Reading the interface of a minibinder against a HIRAN domain protein

The starting design is a 92-residue minibinder that sets three helices against the strands and loops of its target, a HIRAN domain-containing protein from Eubacteriales. Every structure and every change in binding described here is a computed prediction, with no measurement behind it.

Target sequence, which may be one domain of the protein: MKEKYITIVGFNHYYGVTPFKIGKKIKCVKEPNNPYDGEAIKATMKQIGTIGYVANSPYTVATGTKSAGGIAHKVKKKFTVEVMFITRSKVICKVIDGFKEKKEVELVEKEAGISRECEVVK

Starting binder: NEIKKRLEEMYKFLKEFAELFEKAVGSEEEAMDMIENLKKSIKSDEQFVALIKEVLLILKETVSEEKLQEFLNALKEFAKKNGLEEKLKDVI

Structure prediction before any mutation:
């Protein structure tokens, strides 16, 4: 799968699909202090606030898109997505801005893996 | 008018391939919702071309190469019938 697609879900709890139009740009913000999911990434729109969340469950992530956990290390705390496809339960979006630098992403993955492997050995 | 007729043909084309989207979105019902929302939002040839590029990226990851090629062949024929060959030349 292209590493830049995500799924927005949970919008029926907020305003339904109404805020989502194909081509619309949506701001996403990491919520590391979310009490239900430390990987949570909320979707927001100016003036109306939260409109949904980036899917982080195999039951909600559209096949071929990244979960919130899967995209987190590739994007900054705030990033922008563009609405590509809309269904009654899923909005598939492309990340268009807010990517971390390629060297930064590789460094983060290496440090996480190296640190854990060293701890196991030691 | 001519653009409205062409937009309806675009919708019919996408609808014919609805089953290819089922894997990405989880069900036939979800795929039809997707296609209906596309119908509401595509208002020009250029929007359709941009959408097709994104559709192909998703299909490349979700269907077999055989099914992808079947879609591409159908898209080529659709483009011929609807005068979109030039606008879709970089895609097909």
């Amino acid at each position: 799968m292209k590493e830049k697609y995500i799924t927005i879900v949970g919008f029926n709890h907020y305003y339904g699909v109404t805020p989502f139009k194909i081509g619309k740009k949506i701001k996403c913000v990491k919520e590391p202090n979310n009490p239900y999911d430390g990987e949570a990434i909320k979707a927001t729109m100016k003036q109306i606030g939260t409109i949904g969340y980036v899917a982080n469950s195999p039951y909600t992530v559209a096949t071929g898109t990244k979960s919130a956990g899967g995209i987190a290390h590739k994007v900054k705390k705030k990033f922008t997505v563009e609405v590509m496809f809309i269904t009654r339960s899923k909005v598939i979006c492309k990340v268009i801005d807010g990517f971390k630098e390629k060297k930064e992403v590789e460094l983060v993955e290496k440090e996480a893996g190296i640190s854990r492997e060293c701890e196991v050995v030691k | 008018n001519e653009i409205k007729k062409r937009l309806e043909e675009m919708y019919k084309f996408l609808k014919e391939f609805a089953e290819l989207f089922e894997k990405a979105v989880g069900s036939e019902e979800e795929a039809m919702d997707m296609i209906e929302n596309l119908k509401k939002s595509i208002k020009s040839d250029e929007q359709f071309v941009a959408l097709i590029k994104e559709v192909l990226l998703i299909l490349k990851e979700t269907v077999s190469e055989e099914k992808l090629q079947e879609f591409l062949n159908a898209l080529k024929e659709f483009a011929k019938k609807n005068g979109l060959e030039e606008k879709l030349k970089d895609v097909i």

The binder's second and third helices gather Met34, Leu38, Leu51, Val55 and Ile58 around the target's Phe85, which sits on a strand. Polar contacts flank this cluster: the binder's Glu30 and Asp33 engage the target loop from Thr87 to Ser89, and its Glu54 reaches the target's Tyr5 and Lys94. The first helix adds backbone hydrogen bonds to the target's Thr63.

Each step makes one swap in the template, meaning the best design so far, and is judged against it. Swaps always name binder residues.

The first step is Thr62Ala, in the third helix, and with it in place predicted binding rises. Both side chains rest against the target's loop residue Thr63, while elsewhere the binder's Glu29 loses its salt bridge to the target's Arg88. The contacts offer no clear cause, though a smaller residue may fit more easily beside the loop. Ala62 joins the template.

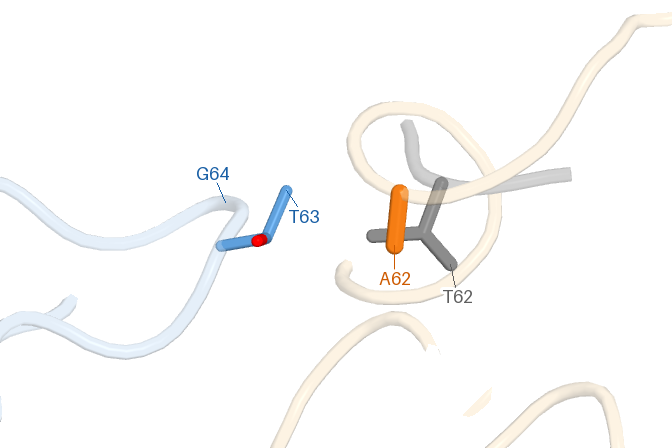
Thr62Ala beside the target's Thr63 and Gly64, with the old side chain in gray, the new one in orange and target residues in blue. In every panel, a dashed line is a polar contact in that particular model; the description keeps to bonds found in a majority of the models.

The predicted affinity of the Met34Phe variant comes out far behind the template's. Methionine reaches from the second helix to the target's Phe85, but with phenylalanine the model cannot place the binder reliably. A flexible chain can probably bend around the target's ring where a rigid one cannot. Met34 stays.

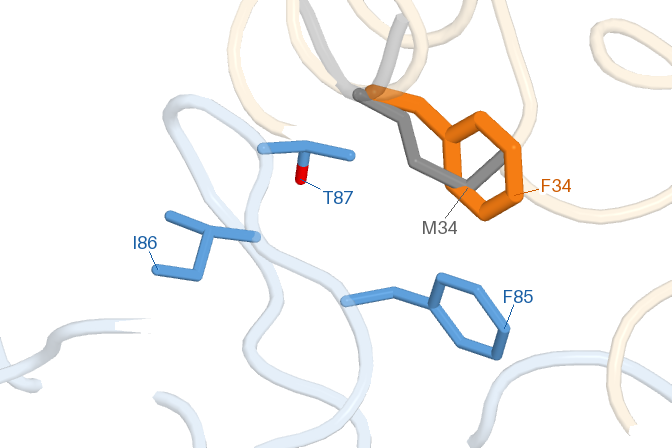
Met34Phe with the target's Phe85, Ile86 and Thr87.

For this binder, Leu38Tyr is expected to hinder binding severely. Leu38, a helical turn further on, touches the target's Ile22 and Phe85, and the tyrosine variant has no dependable bound structure. The likely trouble is a larger, polar-tipped group in a space suited to a compact hydrocarbon, and the swap is dropped.

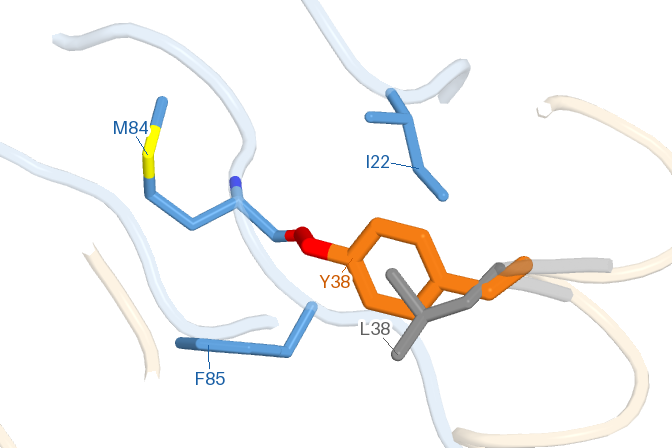
Leu38Tyr with the target's Ile22, Met84 and Phe85.

After Glu29Asp, in the second helix, the modelled interface is plausibly as stable as before. Glutamate only grazes the target's Arg88 in this template, while the shorter aspartate lies against it with the same negative charge. The closer contact brings no clear benefit, so Glu29 remains.

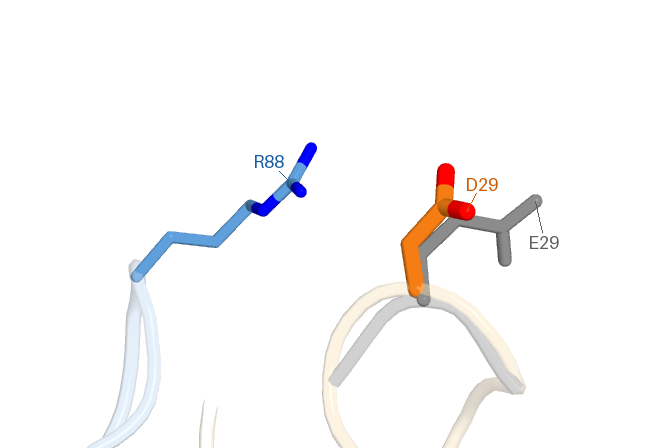
Glu29Asp beside the target's Arg88.

The model says Asn37Val greatly weakens the interface. From the second helix, asparagine leans on the target's Ile86 and hydrogen bonds to its backbone. Valine touches the target's Ile22 and Ile86, but its side chain cannot make that bond, and the binder's Glu54 also loses contact with the target's Phe85. Either loss may matter in this template, which keeps Asn37.

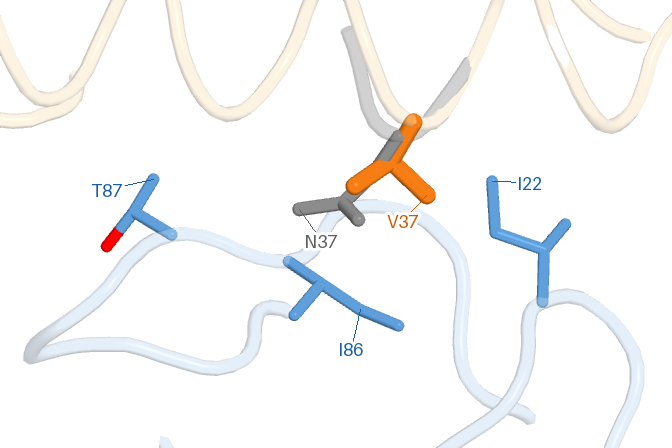
Asn37Val with the target's Ile22, Ile86 and Thr87.

With Glu54Ile in the third helix, predicted binding falls steeply. Glutamate hydrogen bonds to the target's Tyr5, forms a salt bridge with its Lys94 and lies along its Met84 and Phe85. Isoleucine can supply neither polar interaction, which may be why no convincing complex emerges. The template is unchanged.

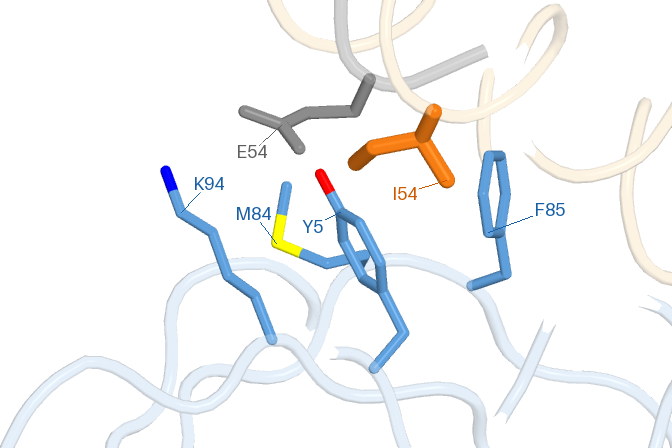
Glu54Ile among the target's Tyr5, Met84, Phe85 and Lys94.

Set against the template, Asn37Ala comes out behind in computed affinity. Alanine gives up the hydrogen bond to the backbone of the target's Ile86 and only brushes that residue and Ile22. Like valine, it suggests that this template benefits from the bond, although the penalty is smaller here. Asparagine stays.

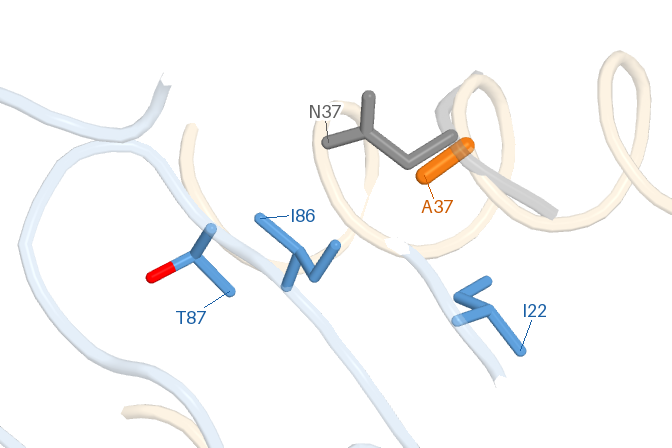
Asn37Ala with the target's Ile22, Ile86 and Thr87.

Glu54Ala is predicted to hinder binding badly. Alanine still touches the target's Phe85 but leaves its Tyr5, Met84 and Lys94 behind. Elsewhere, binder Glu29 regains its salt bridge to target Arg88, and binder Leu38 parts from target Ile22. With both a small and a large nonpolar replacement set aside, the carboxylate looks like the important feature.

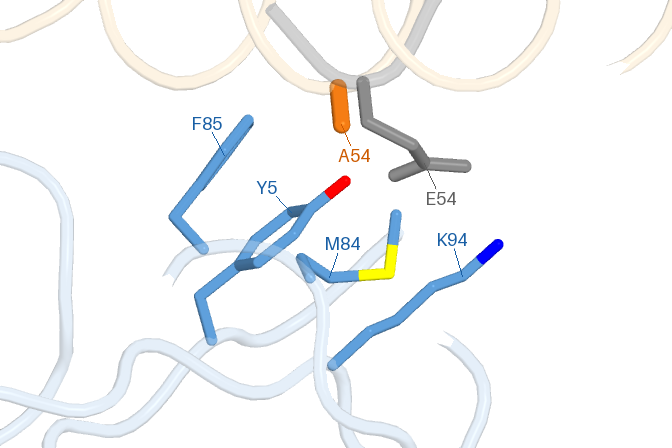
Glu54Ala among the target's Tyr5, Met84, Phe85 and Lys94.

The interface after Leu38Lys is modelled as far less stable. Leucine's contacts with the target's Ile22 and Phe85 give way to an uncertain placement of the whole binder. Burying a charge against nonpolar groups is costly, so this result and the tyrosine one suggest a need for a moderately sized hydrophobic residue. Leu38 is kept.

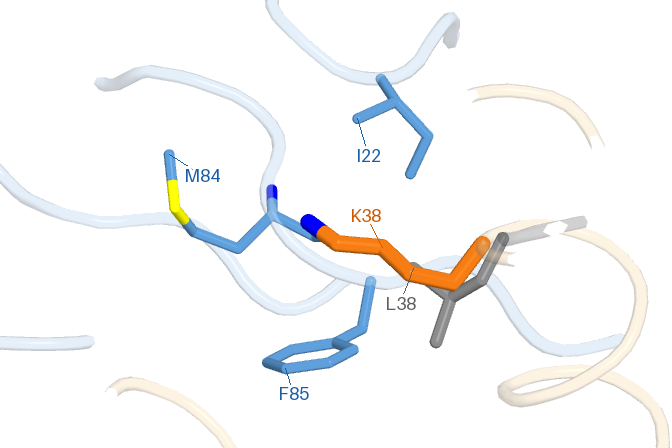
Leu38Lys with the target's Ile22, Met84 and Phe85.

According to the model, Ala62His weakens the interface sharply. Alanine sits against the target's Thr63, whereas histidine yields no trustworthy bound arrangement. The order at this position, alanine ahead of threonine and far ahead of histidine, points to limited room beside the loop. Ala62 remains.

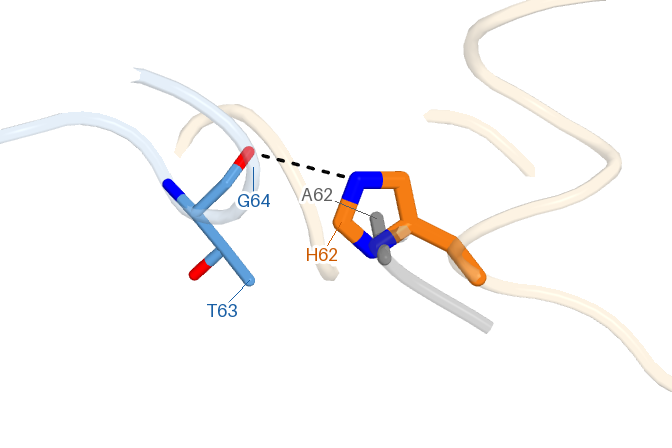
Ala62His beside the target's Thr63 and Gly64.

With Val55Leu in the third helix, predicted binding rises substantially. Both residues contact the target's Phe85, and the target's Ile22 now meets the binder's Leu51 in place of its Leu38. Leucine reaches further than valine and is generally more comfortable in a helix, so it may fill the space around the ring better while steadying the binder. Leu55 enters the template.

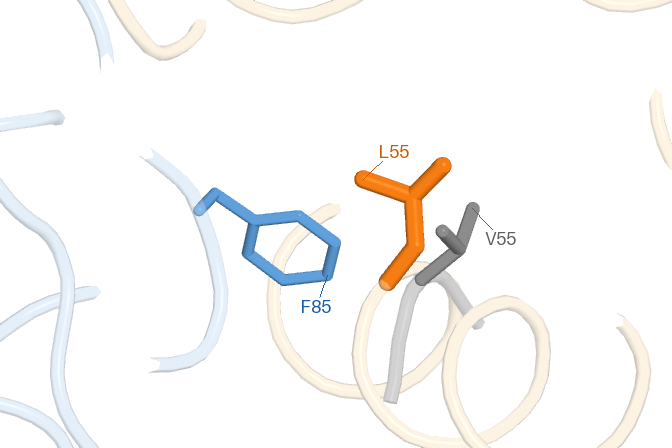
Val55Leu beside the target's Phe85.

Tried on this new template, Glu54Ala again comes out far behind in predicted affinity. Alanine touches the target's Tyr5 and Phe85, but the hydrogen bond to Tyr5 and the salt bridge to Lys94 are gone. The binder's Lys23 and Val25 also lose backbone hydrogen bonds to the target's Thr63 and Lys90. Some fresh nonpolar contacts from the binder's Leu38, Leu51 and Ile58 apparently cannot compensate, and Glu54 stays.

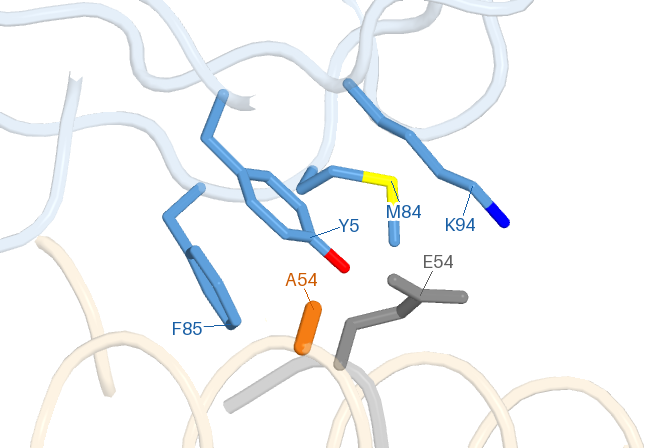
Glu54Ala with the target's Tyr5, Met84, Phe85 and Lys94.

Leu55Phe is expected to hinder binding. Phenylalanine still meets the target's Phe85, but the binder's Leu51 comes away from that ring, and its Val25 loses the backbone hydrogen bond to the target's Lys90. Valine seems too small here and phenylalanine bulky enough to disturb its neighbors, so the template keeps leucine.

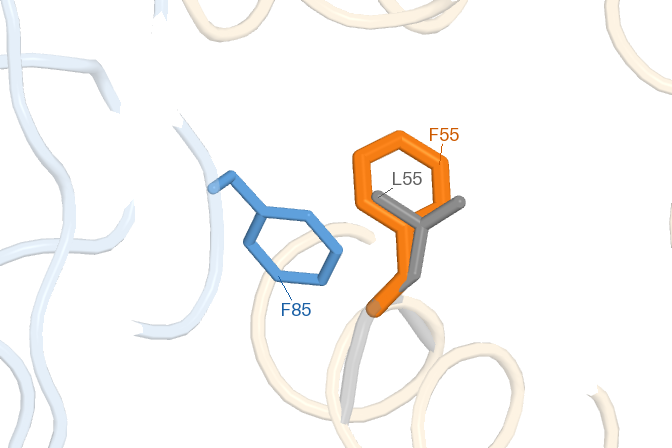
Leu55Phe beside the target's Phe85.

After Glu29Gln, the computed interface is about as stable as before. Glutamine rests on the target's Arg88 as glutamate does, although binder Leu51 loses touch with target Phe85. The negative charge at position 29 appears dispensable, but removing it gains nothing, and the swap is not carried forward.

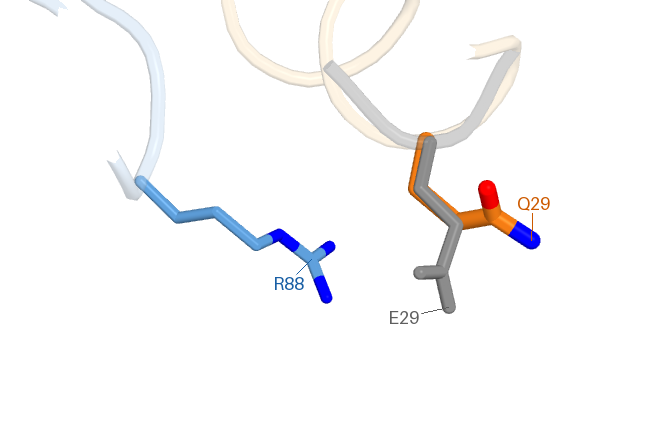
Glu29Gln beside the target's Arg88.

The model says Asn37Tyr leaves the strength of the interface about the same. Tyrosine drops the hydrogen bond to the target's Ile86 backbone, stays against that residue and reaches the target's Val17, while binder Leu51 slips off target Phe85. Added nonpolar contact may offset the losses. The template retains Asn37.

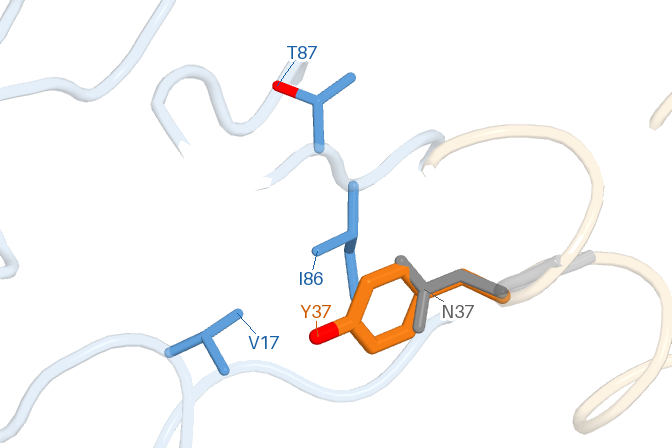
Asn37Tyr with the target's Val17, Ile86 and Thr87.

With Asn37Val in the current template, predicted binding stays level. As before, valine trades the backbone hydrogen bond for contact with the target's Ile22 alongside Ile86, yet earlier that carried a large penalty. The two templates differ only by Val55Leu, so better packing at the center may make the bond less necessary. With no gain, the swap is left out.

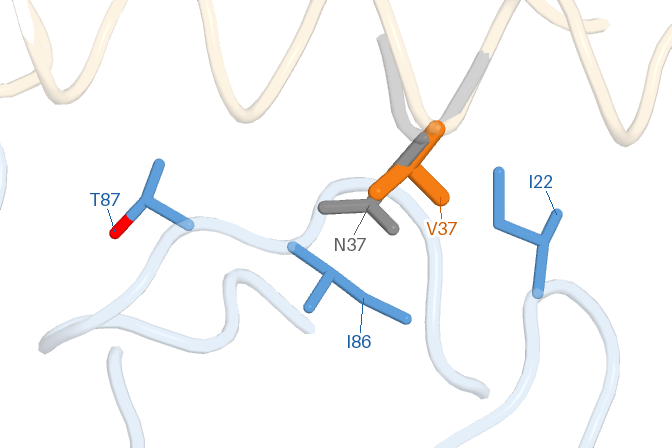
Asn37Val beside the target's Ile22, Ile86 and Thr87.

The predicted affinity of the Glu29Leu variant comes out far behind the template's. Glutamate lies against the target's Arg88, and with leucine the model finds no reliable way to seat the binder. Since aspartate and glutamine are both tolerated, polarity may matter more than charge, though this modest contact hardly explains so large a drop. Glu29 stays.

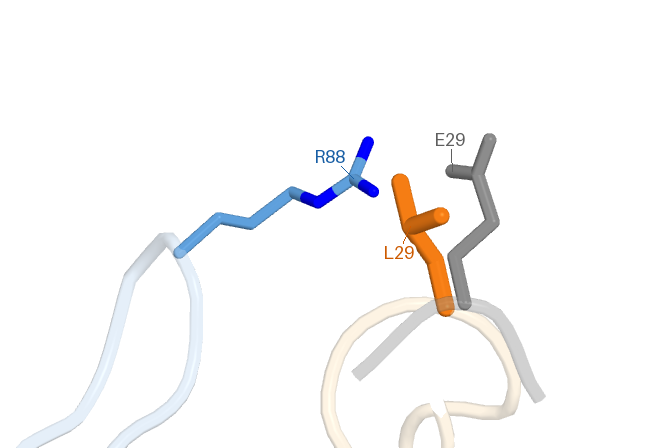
Glu29Leu beside the target's Arg88, with the variant laid onto the earlier design's pose.

Ala24Val, in the first helix, is predicted to help binding. Either residue makes the same backbone-to-backbone hydrogen bond with the target's Thr63. The new contacts appear elsewhere, with the binder's Leu51 reaching the target's Met84 and its Ile58 reaching the target's Gly64. The larger side chain may act indirectly, by adjusting how the helices settle. Val24 joins the template.

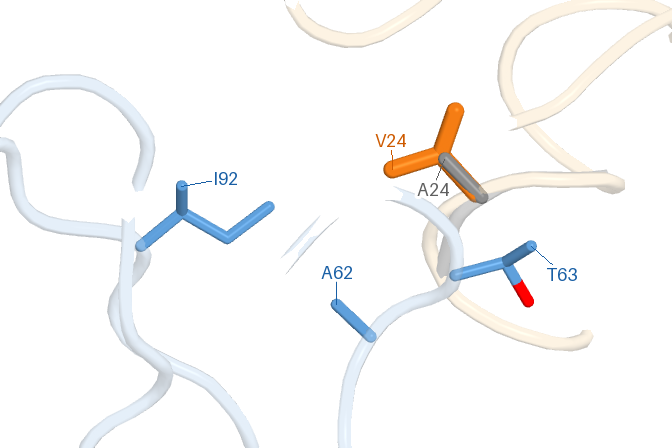
Ala24Val with the target's Ala62, Thr63 and Ile92.

The best design in the series combines Ala24Val, Val55Leu and Thr62Ala. It ranks far above the start in predicted binding, and its interface is modelled with confidence.

Final binder: NEIKKRLEEMYKFLKEFAELFEKVVGSEEEAMDMIENLKKSIKSDEQFVALIKELLLILKEAVSEEKLQEFLNALKEFAKKNGLEEKLKDVI

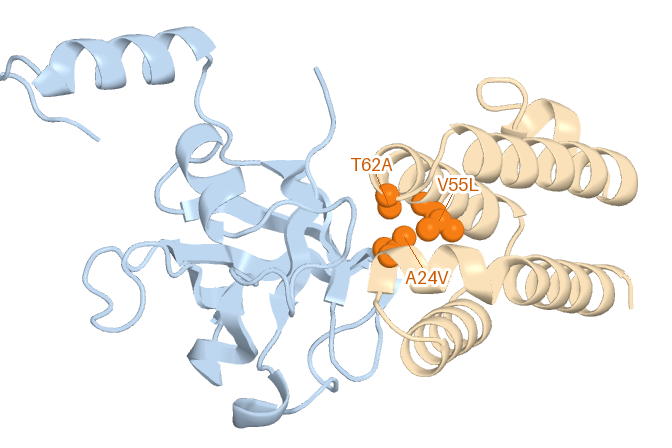
The whole final complex, with the target in pale blue, the binder in pale orange and the side chains that differ from the start as orange spheres.

Against this target, the predictions favor a closely fitted hydrophobic cluster around its Phe85, built from the binder's Met34, Leu38, Leu51, Leu55 and Ile58. Leucine is the best residue tried at 55. Aromatic rings at 34, 38 or 55 fare worse, as does lysine at 38. Beside the cluster, the model strongly prefers glutamate at binder position 54 to nonpolar replacements, presumably because it serves both Tyr5 and Lys94 on the target.

Near the target's Thr63, the predictions favor valine at binder position 24 and a small residue at 62, where histidine is one to avoid. Along the target's Arg88 loop, the binder's Glu30 and Asp33 keep their polar contacts, though neither is varied here, and position 29 accepts acidic or neutral polar side chains but not leucine. Asparagine is the dependable choice at 37, where it bonds to the target's backbone. Valine and tyrosine match it in the predictions once Leu55 is present, so a swap there is best judged together with the packing around it.